# A minibinder against Immunity protein 8

The starting design was a 72-residue minibinder against Immunity protein 8 of a polymorphic toxin system from Pasteurellaceae. All structures and binding outcomes described here came from computation, not measurement.

Target sequence: MLIFAELKRIDFNGYILNKDEAQIAILNSSYFISLCLSIGEKGKEGADFFNVDIFNTGWVREKKMVFGGNSFIFDDFDDFDDIEKYIKEFIGSIYGDSWSDVLIKLRRYFLWEYEDYQCID

Starting design: MSKQTPAEIAALTPQERRDTIAKTKIRIKVAELGISQTKNDGTRSKADAADFLTRAYKYRRQLKTLLAMLQQ

Structure prediction before any mutation:
Amino acid sequence: MLIFAELKRIDFNGYILNKDEAQIAILNSSYFISLCLSIGEKGKEGADFFNVDIFNTGWVREKKMVFGGNSFIFDDFDDFDDIEKYIKEFIGSIYGDSWSDVLIKLRRYFLWEYEDYQCID
Amino acid sequence: MSKQTPAEIAALTPQERRDTIAKTKIRIKVAELGISQTKNDGTRSKADAADFLTRAYKYRRQLKTLLAMLQQ
């Protein structure tokens, strides 16, 4: 049986504190929003936490260089619900034979809460 | 949530309708604050401010239309 990832919740990091503020922010020619994603197994309780940054091309032009790891460009959006839908659909397309397999794939795109955690022995 | 259909609005329970009205009013106030801040921000270029205001007025209009439908 294949296991699919599912976005359970979006929270906001940084100075954007809620969805209403994010909705106004994306109307600017340059924006940057830091998100915390709760992602778990579809059909089961529980989730792991991941960080991701979203921004538009105007933000990139201001900074001239942006490291693209753990980030997505959402350009020419005027409704944050649409951004959430794209993120949810992208996460929902990730699957594997176990949660460990799914987690490896998720970590290609999102910064896992325990990414720098090292198992001692 | 900002683009609910008439059918979806008609299907709301009384509690859901009250909650949606409250949320929509808050969103209108947040949009109006953003508009006012941009109009009073002398540091933004006229082109940049106009672009934001065009998009913000559209968003506010959509919210006011939704509110009117909810309060019928």

The binder sat with its second and third helices against a hydrophobic patch formed by target Ile24 and Leu27, which it covered with Val30, Phe52, Arg55 and Tyr59. Around this patch, binder Arg27 formed a salt bridge with target Asp20, close to the like charge of target Lys19, and binder Lys58 paired with target Asp78. Binder Arg44, Asp48 and the Met1 backbone hydrogen-bonded to target Asn28, Ser29 and Asp81, respectively.

This design served as the first lead, and each variant was built on and compared with the current lead.

## p.Val30Arg/p.Arg55Asn

The model suggested that p.Val30Arg/p.Arg55Asn greatly hindered recognition of the target. In the lead, binder Val30 rested against target Asp20 and Ile24, and binder Arg55 against target Leu27. The variant could not be placed reliably, so its contacts were unknown. A bulky charge beside the hydrophobic patch or a shorter reach toward Leu27 might have been responsible.

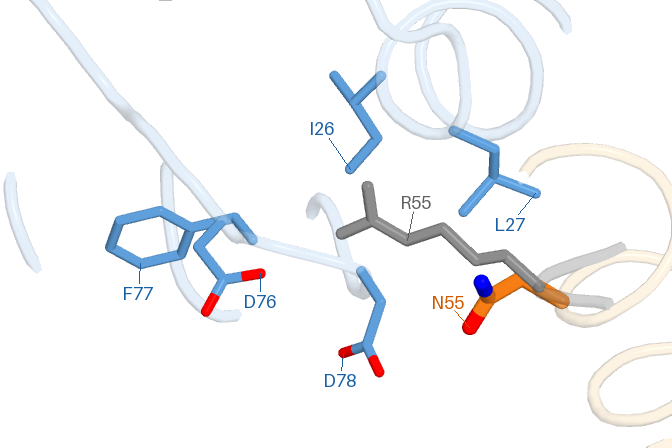
The p.Arg55Asn change laid onto the lead's pose, with the old side chain gray, the new one orange and target residues, including Leu27 and Asp78, blue. The close-ups each come from a single predicted structure, whose polar contacts are dashed; the discussion ignores those that don't recur across predictions.

## p.Lys3Glu/p.Arg55Phe

For p.Lys3Glu/p.Arg55Phe, the predicted effect on binding was highly unfavorable. Again, no dependable pose emerged. Binder Lys3, in the N-terminal loop, had grazed target Asp79 and Asp82, which could repel a glutamate. A rigid ring might also have fitted target Leu27 less well than the flexible binder Arg55, but the two effects could not be separated.

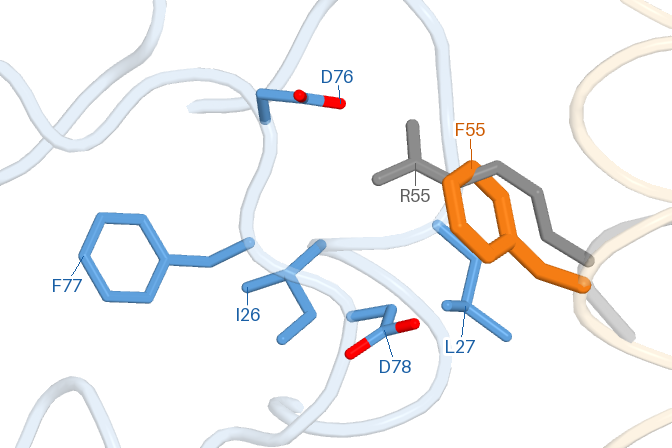
The p.Arg55Phe change laid onto the lead's pose, near target Leu27, Phe77 and Asp78.

## p.Ile26His/p.Arg44Lys

The expected effect of p.Ile26His/p.Arg44Lys was much stronger binding. On binder helix 2, Ile26 had scarcely reached target Asp20, whereas histidine packed against it and formed a hydrogen bond, something a hydrocarbon side chain cannot offer a carboxylate. In the binder loop, Lys44 kept the hydrogen bond to target Asn28.

The pose also shifted. Binder Met1 gained backbone hydrogen bonds to target Asp78 and Asp82 and packing on Asp79, while binder Arg27 left target Asp20 for Asp79 and Asp81. The links from binder Asp48 to target Ser29 and from binder Lys58 to target Asp78 disappeared. Histidine offered the more visible explanation, but neither change was tested alone. Both were carried forward in the new lead.

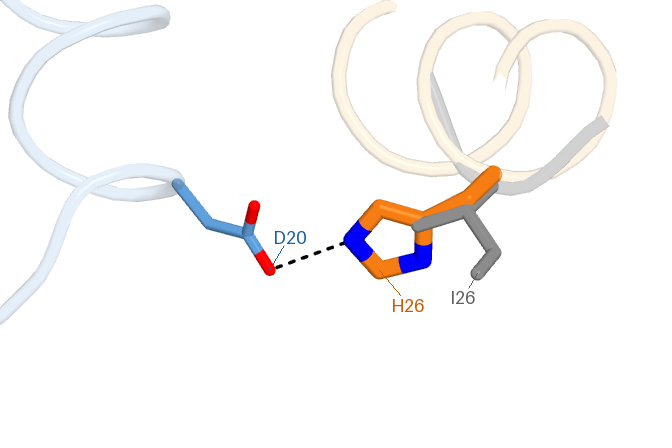
The p.Ile26His change beside target Asp20, with the old binder laid onto the new pose.

## p.Phe52Asn/p.Tyr59Leu

The p.Phe52Asn/p.Tyr59Leu variant was predicted to bind far less tightly than the current lead. On binder helix 3, Phe52 had covered target Ile24, Leu27 and Asn28; asparagine hydrogen-bonded to Asn28 and the Ser29 backbone but left the hydrophobic pair. Binder Leu59 still touched target Leu27 and Asp78, but lacked tyrosine's hydrogen bond to Gln23. Binder Lys44 also released target Asn28. The new polar contacts apparently could not repay the combined losses.

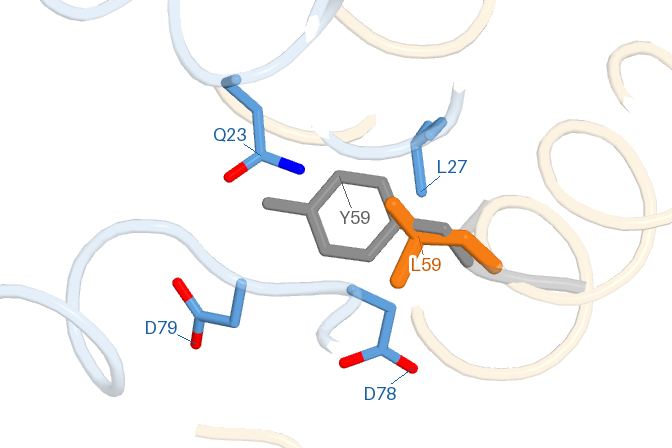
The p.Tyr59Leu change among target Gln23, Leu27, Asp78 and Asp79.

## p.Tyr59Arg

In the binder, p.Tyr59Arg left predicted binding about as it was. Arginine gave up tyrosine's contacts with target Gln23 and Leu27, but formed a salt bridge with Asp79 and a hydrogen bond to the Asp78 backbone. Binder Met1 and Arg55 lost some contacts. Gains and losses seemed to cancel, and the lead kept tyrosine.

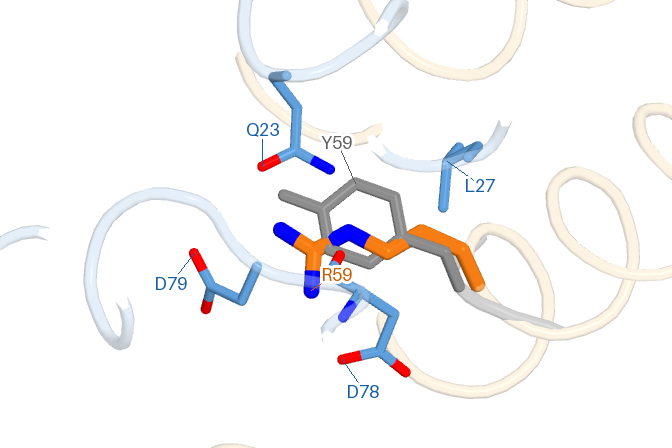
The p.Tyr59Arg change with target Gln23, Leu27, Asp78 and Asp79.

## p.Gly34Phe

The model suggested that p.Gly34Phe severely hindered recognition. Gly34, on binder helix 2, had only brushed target Ile24, and phenylalanine packed against it. Several polar contacts of the starting design returned, while binder Met1 lost its hold on target Asp78, Asp79 and Asp82. Hydrophobic contact is often useful, but here the ring may have acted as a wedge where glycine allowed a close approach.

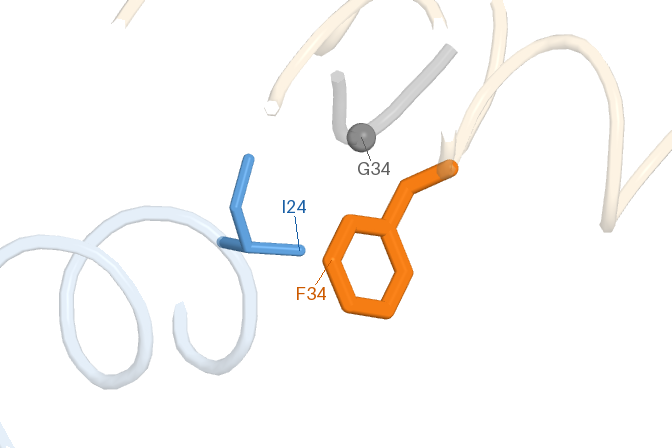
The p.Gly34Phe change beside target Ile24.

## p.Met1His

For p.Met1His, the computed effect on binding was essentially neutral. At the binder's N-terminus, a hydrogen bond from histidine to target Asp82 replaced methionine's backbone bonds to Asp78 and Asp82 and its packing on Asp79. A flexible chain end could probably meet this acidic surface in several comparable ways. The change was not retained.

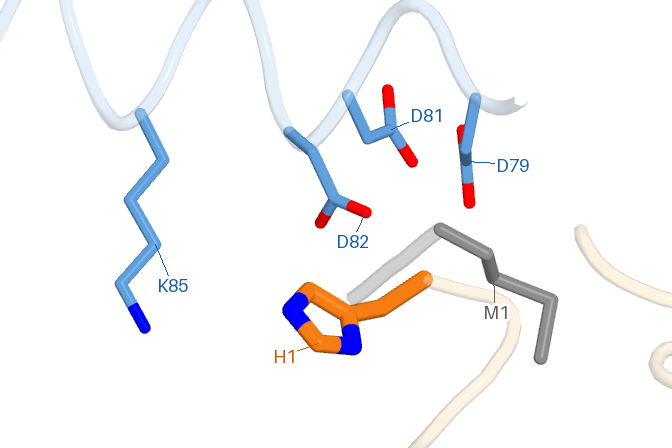
The p.Met1His change near target Asp79, Asp81 and Asp82, with the old binder laid onto the new pose.

## p.Val30Ser/p.Gln37Phe

The expected effect of p.Val30Ser/p.Gln37Phe was much weaker binding. Binder Val30 had nestled among target Asp20, Gln23 and Ile24, whereas serine only skimmed Ile24. Farther along binder helix 2, Gln37 had been marginal and Phe37 found no stable partner. The pose shifted, exchanging binder Met1's contacts for others. Lost valine packing was a plausible cause, although the pairing left that unproven.

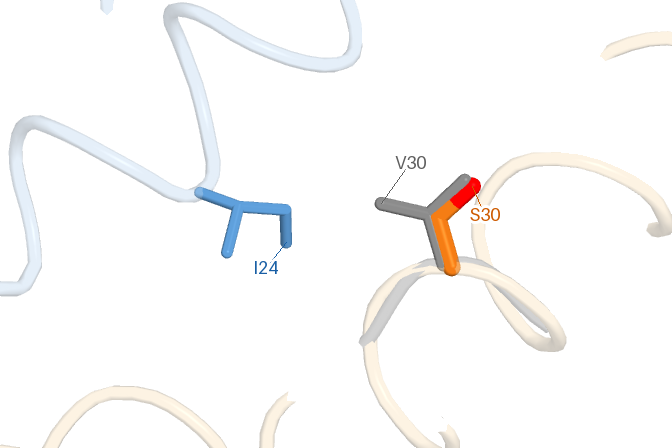
The p.Val30Ser change beside target Ile24, with the old binder laid onto the new pose.

## p.Arg27Tyr/p.Ala56His

With p.Arg27Tyr/p.Ala56His, the modelled complex held together far less tightly than that of the current lead. Binder residue 27 traded salt bridges with target Asp79 and Asp81 for a hydrogen bond to Asp20 and packing on Gln23. On binder helix 3, Ala56 had lightly touched target Leu27, and histidine now pressed on Ile24 and Leu27. Lost charge pairing, a polar ring crowding the hydrophobic patch, or both could explain the result.

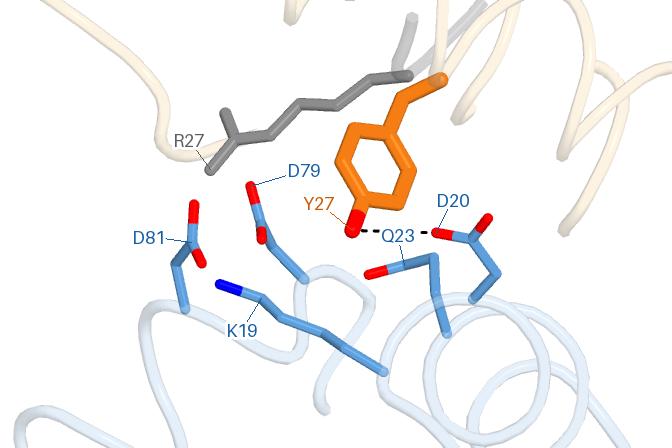
The p.Arg27Tyr change among target Lys19, Asp20, Gln23, Asp79 and Asp81.

## p.Gly34Ser

Introducing p.Gly34Ser into the binder weakened predicted binding. Like phenylalanine, serine packed on target Ile24 and displaced binder Met1's contacts; binder Arg27 also moved near the like charge of target Lys19. The penalty was smaller than with the ring, consistent with a tight spot where even a small side chain disturbed the seating of the helix.

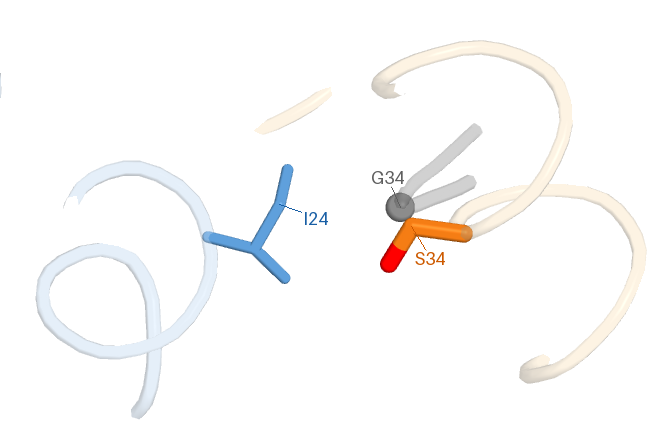
The p.Gly34Ser change next to target Ile24.

## p.Ser2Thr

The model suggested that p.Ser2Thr had little effect on recognition, and the lead stayed unchanged. Binder Ser2 had hydrogen-bonded to target Asp82 through both backbone and side chain, whereas threonine made a backbone bond to Asp79. Binder Asp48 regained target Ser29. Binder Met1 lost the same contacts as in the Gly34 variants, so that loss alone probably did not explain their penalties.

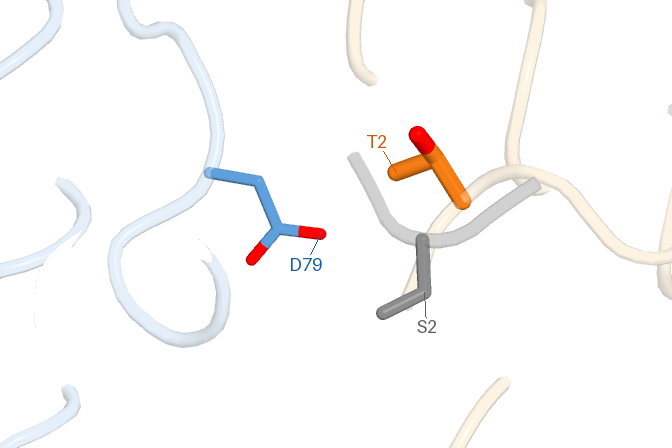
The p.Ser2Thr change near target Asp79, with the old binder laid onto the new pose.

## p.Tyr59Gln

For p.Tyr59Gln, the predicted effect on binding was about neutral. Glutamine preserved the hydrogen bond to target Gln23 and the packing on Leu27, and bonded to the Asp78 backbone, although binder Arg27 lost its bridge to target Asp81. As with arginine, a long polar side chain seemed able to stand in for the ring. Tyrosine remained in the lead.

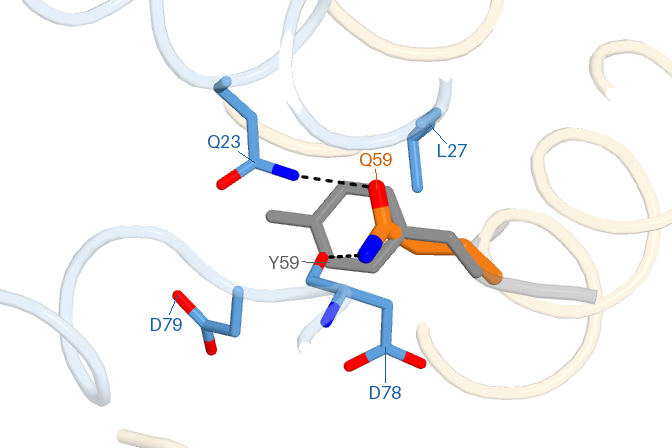
The p.Tyr59Gln change among target Gln23, Leu27, Asp78 and Asp79.

## p.Arg27Lys

The expected effect of p.Arg27Lys was stronger binding. Lysine made the same salt bridges to target Asp79 and Asp81, and binder Met1 lost its backbone bond to target Asp82, so the contacts did not explain the gain. The more compact charged group may have fitted better between the carboxylates. This variant became the current lead.

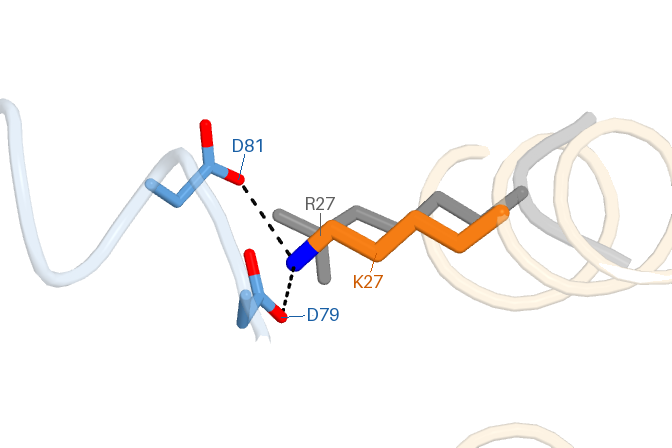
The p.Arg27Lys change with target Asp79 and Asp81.

## p.Arg55His

The p.Arg55His variant was computed to bind about as tightly as the current lead, and was not carried forward. On binder helix 3, histidine kept arginine's packing on target Leu27 but lost that on Ser29. Covering Leu27 therefore seemed to matter more here than a full positive charge.

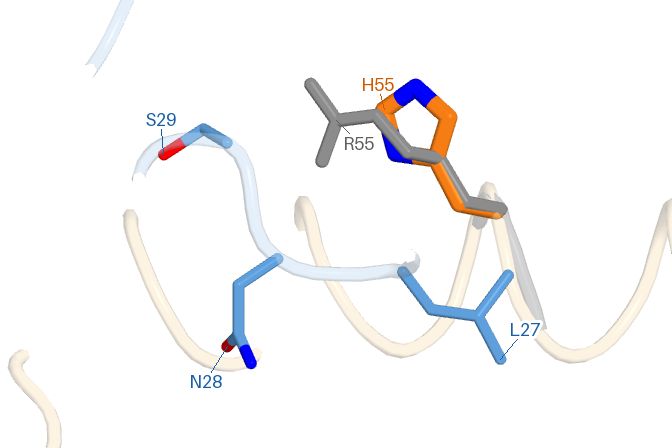
The p.Arg55His change beside target Leu27, Asn28 and Ser29.

## p.His26Lys/p.Lys27His

In the binder, p.His26Lys/p.Lys27His sharply weakened predicted binding. Binder Lys26 formed a salt bridge with target Asp20 in place of histidine's hydrogen bond and packing. Binder His27 lost the bridges to target Asp79 and Asp81, and the binder's N-terminus shed hydrogen bonds to target Asp78 and Asp82. Because the swap preserved composition, the placement of these side chains appeared to matter beyond net charge.

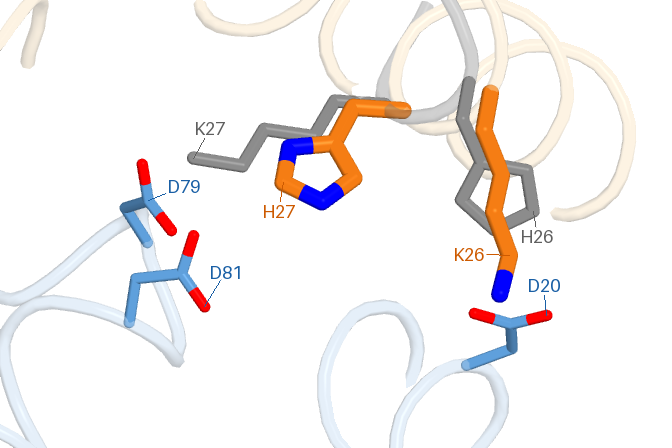
The p.His26Lys/p.Lys27His changes with target Asp20, Asp79 and Asp81.

## p.His26Ile/p.Leu66Lys

The model suggested that p.His26Ile/p.Leu66Lys hindered recognition. Restoring isoleucine removed the hydrogen bond and packing on target Asp20, while residue 66, on binder helix 3, made no lasting target contact in either form. This fitted a useful role for binder His26, although an indirect effect of Lys66 could not be excluded.

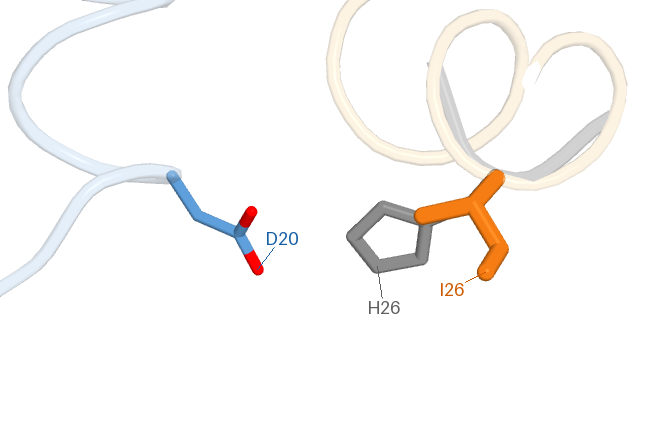
The p.His26Ile change beside target Asp20.

## What the target wanted from a binder

The best design overall was p.Ile26His/p.Arg27Lys/p.Arg44Lys, with a confidently modelled interface and far better predicted binding than the start.

Final design: MSKQTPAEIAALTPQERRDTIAKTKHKIKVAELGISQTKNDGTKSKADAADFLTRAYKYRRQLKTLLAMLQQ

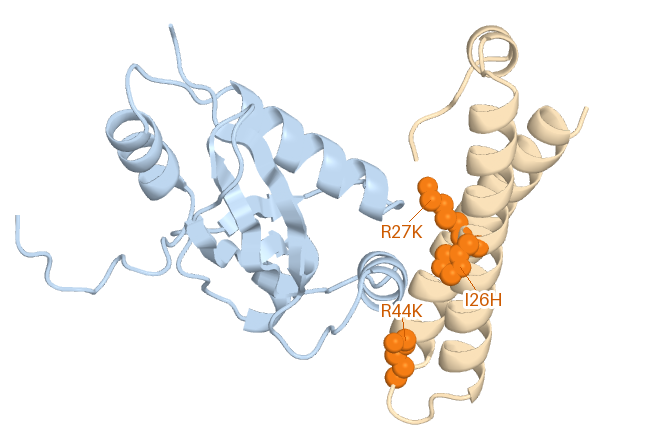
The whole final complex, with the target pale blue, the binder pale orange and the side chains that differ from the start as orange spheres.

The predictions favored nonpolar cover for target Ile24 and Leu27, supplied by binder Val30, Leu33 and Phe52, with glycine leaving room at position 34. On the acidic rim, they favored well-placed partners: binder His26 for target Asp20, and lysine over arginine at binder position 27 for target Asp79 and Asp81. Binder Lys23 also paired with target Asp81, and binder Lys44 hydrogen-bonded to target Asn28. Other binder positions were more forgiving, accepting histidine at 1 and 55, threonine at 2, and arginine or glutamine at 59.

The clearest thing to avoid was added bulk at binder position 34. Less certainly, because the evidence came from paired changes, the predictions also disfavored polar replacements for binder Val30 or Phe52, loss of the positive charge at 27, a larger polar residue at 56, and an acid at 3 facing the target's aspartates.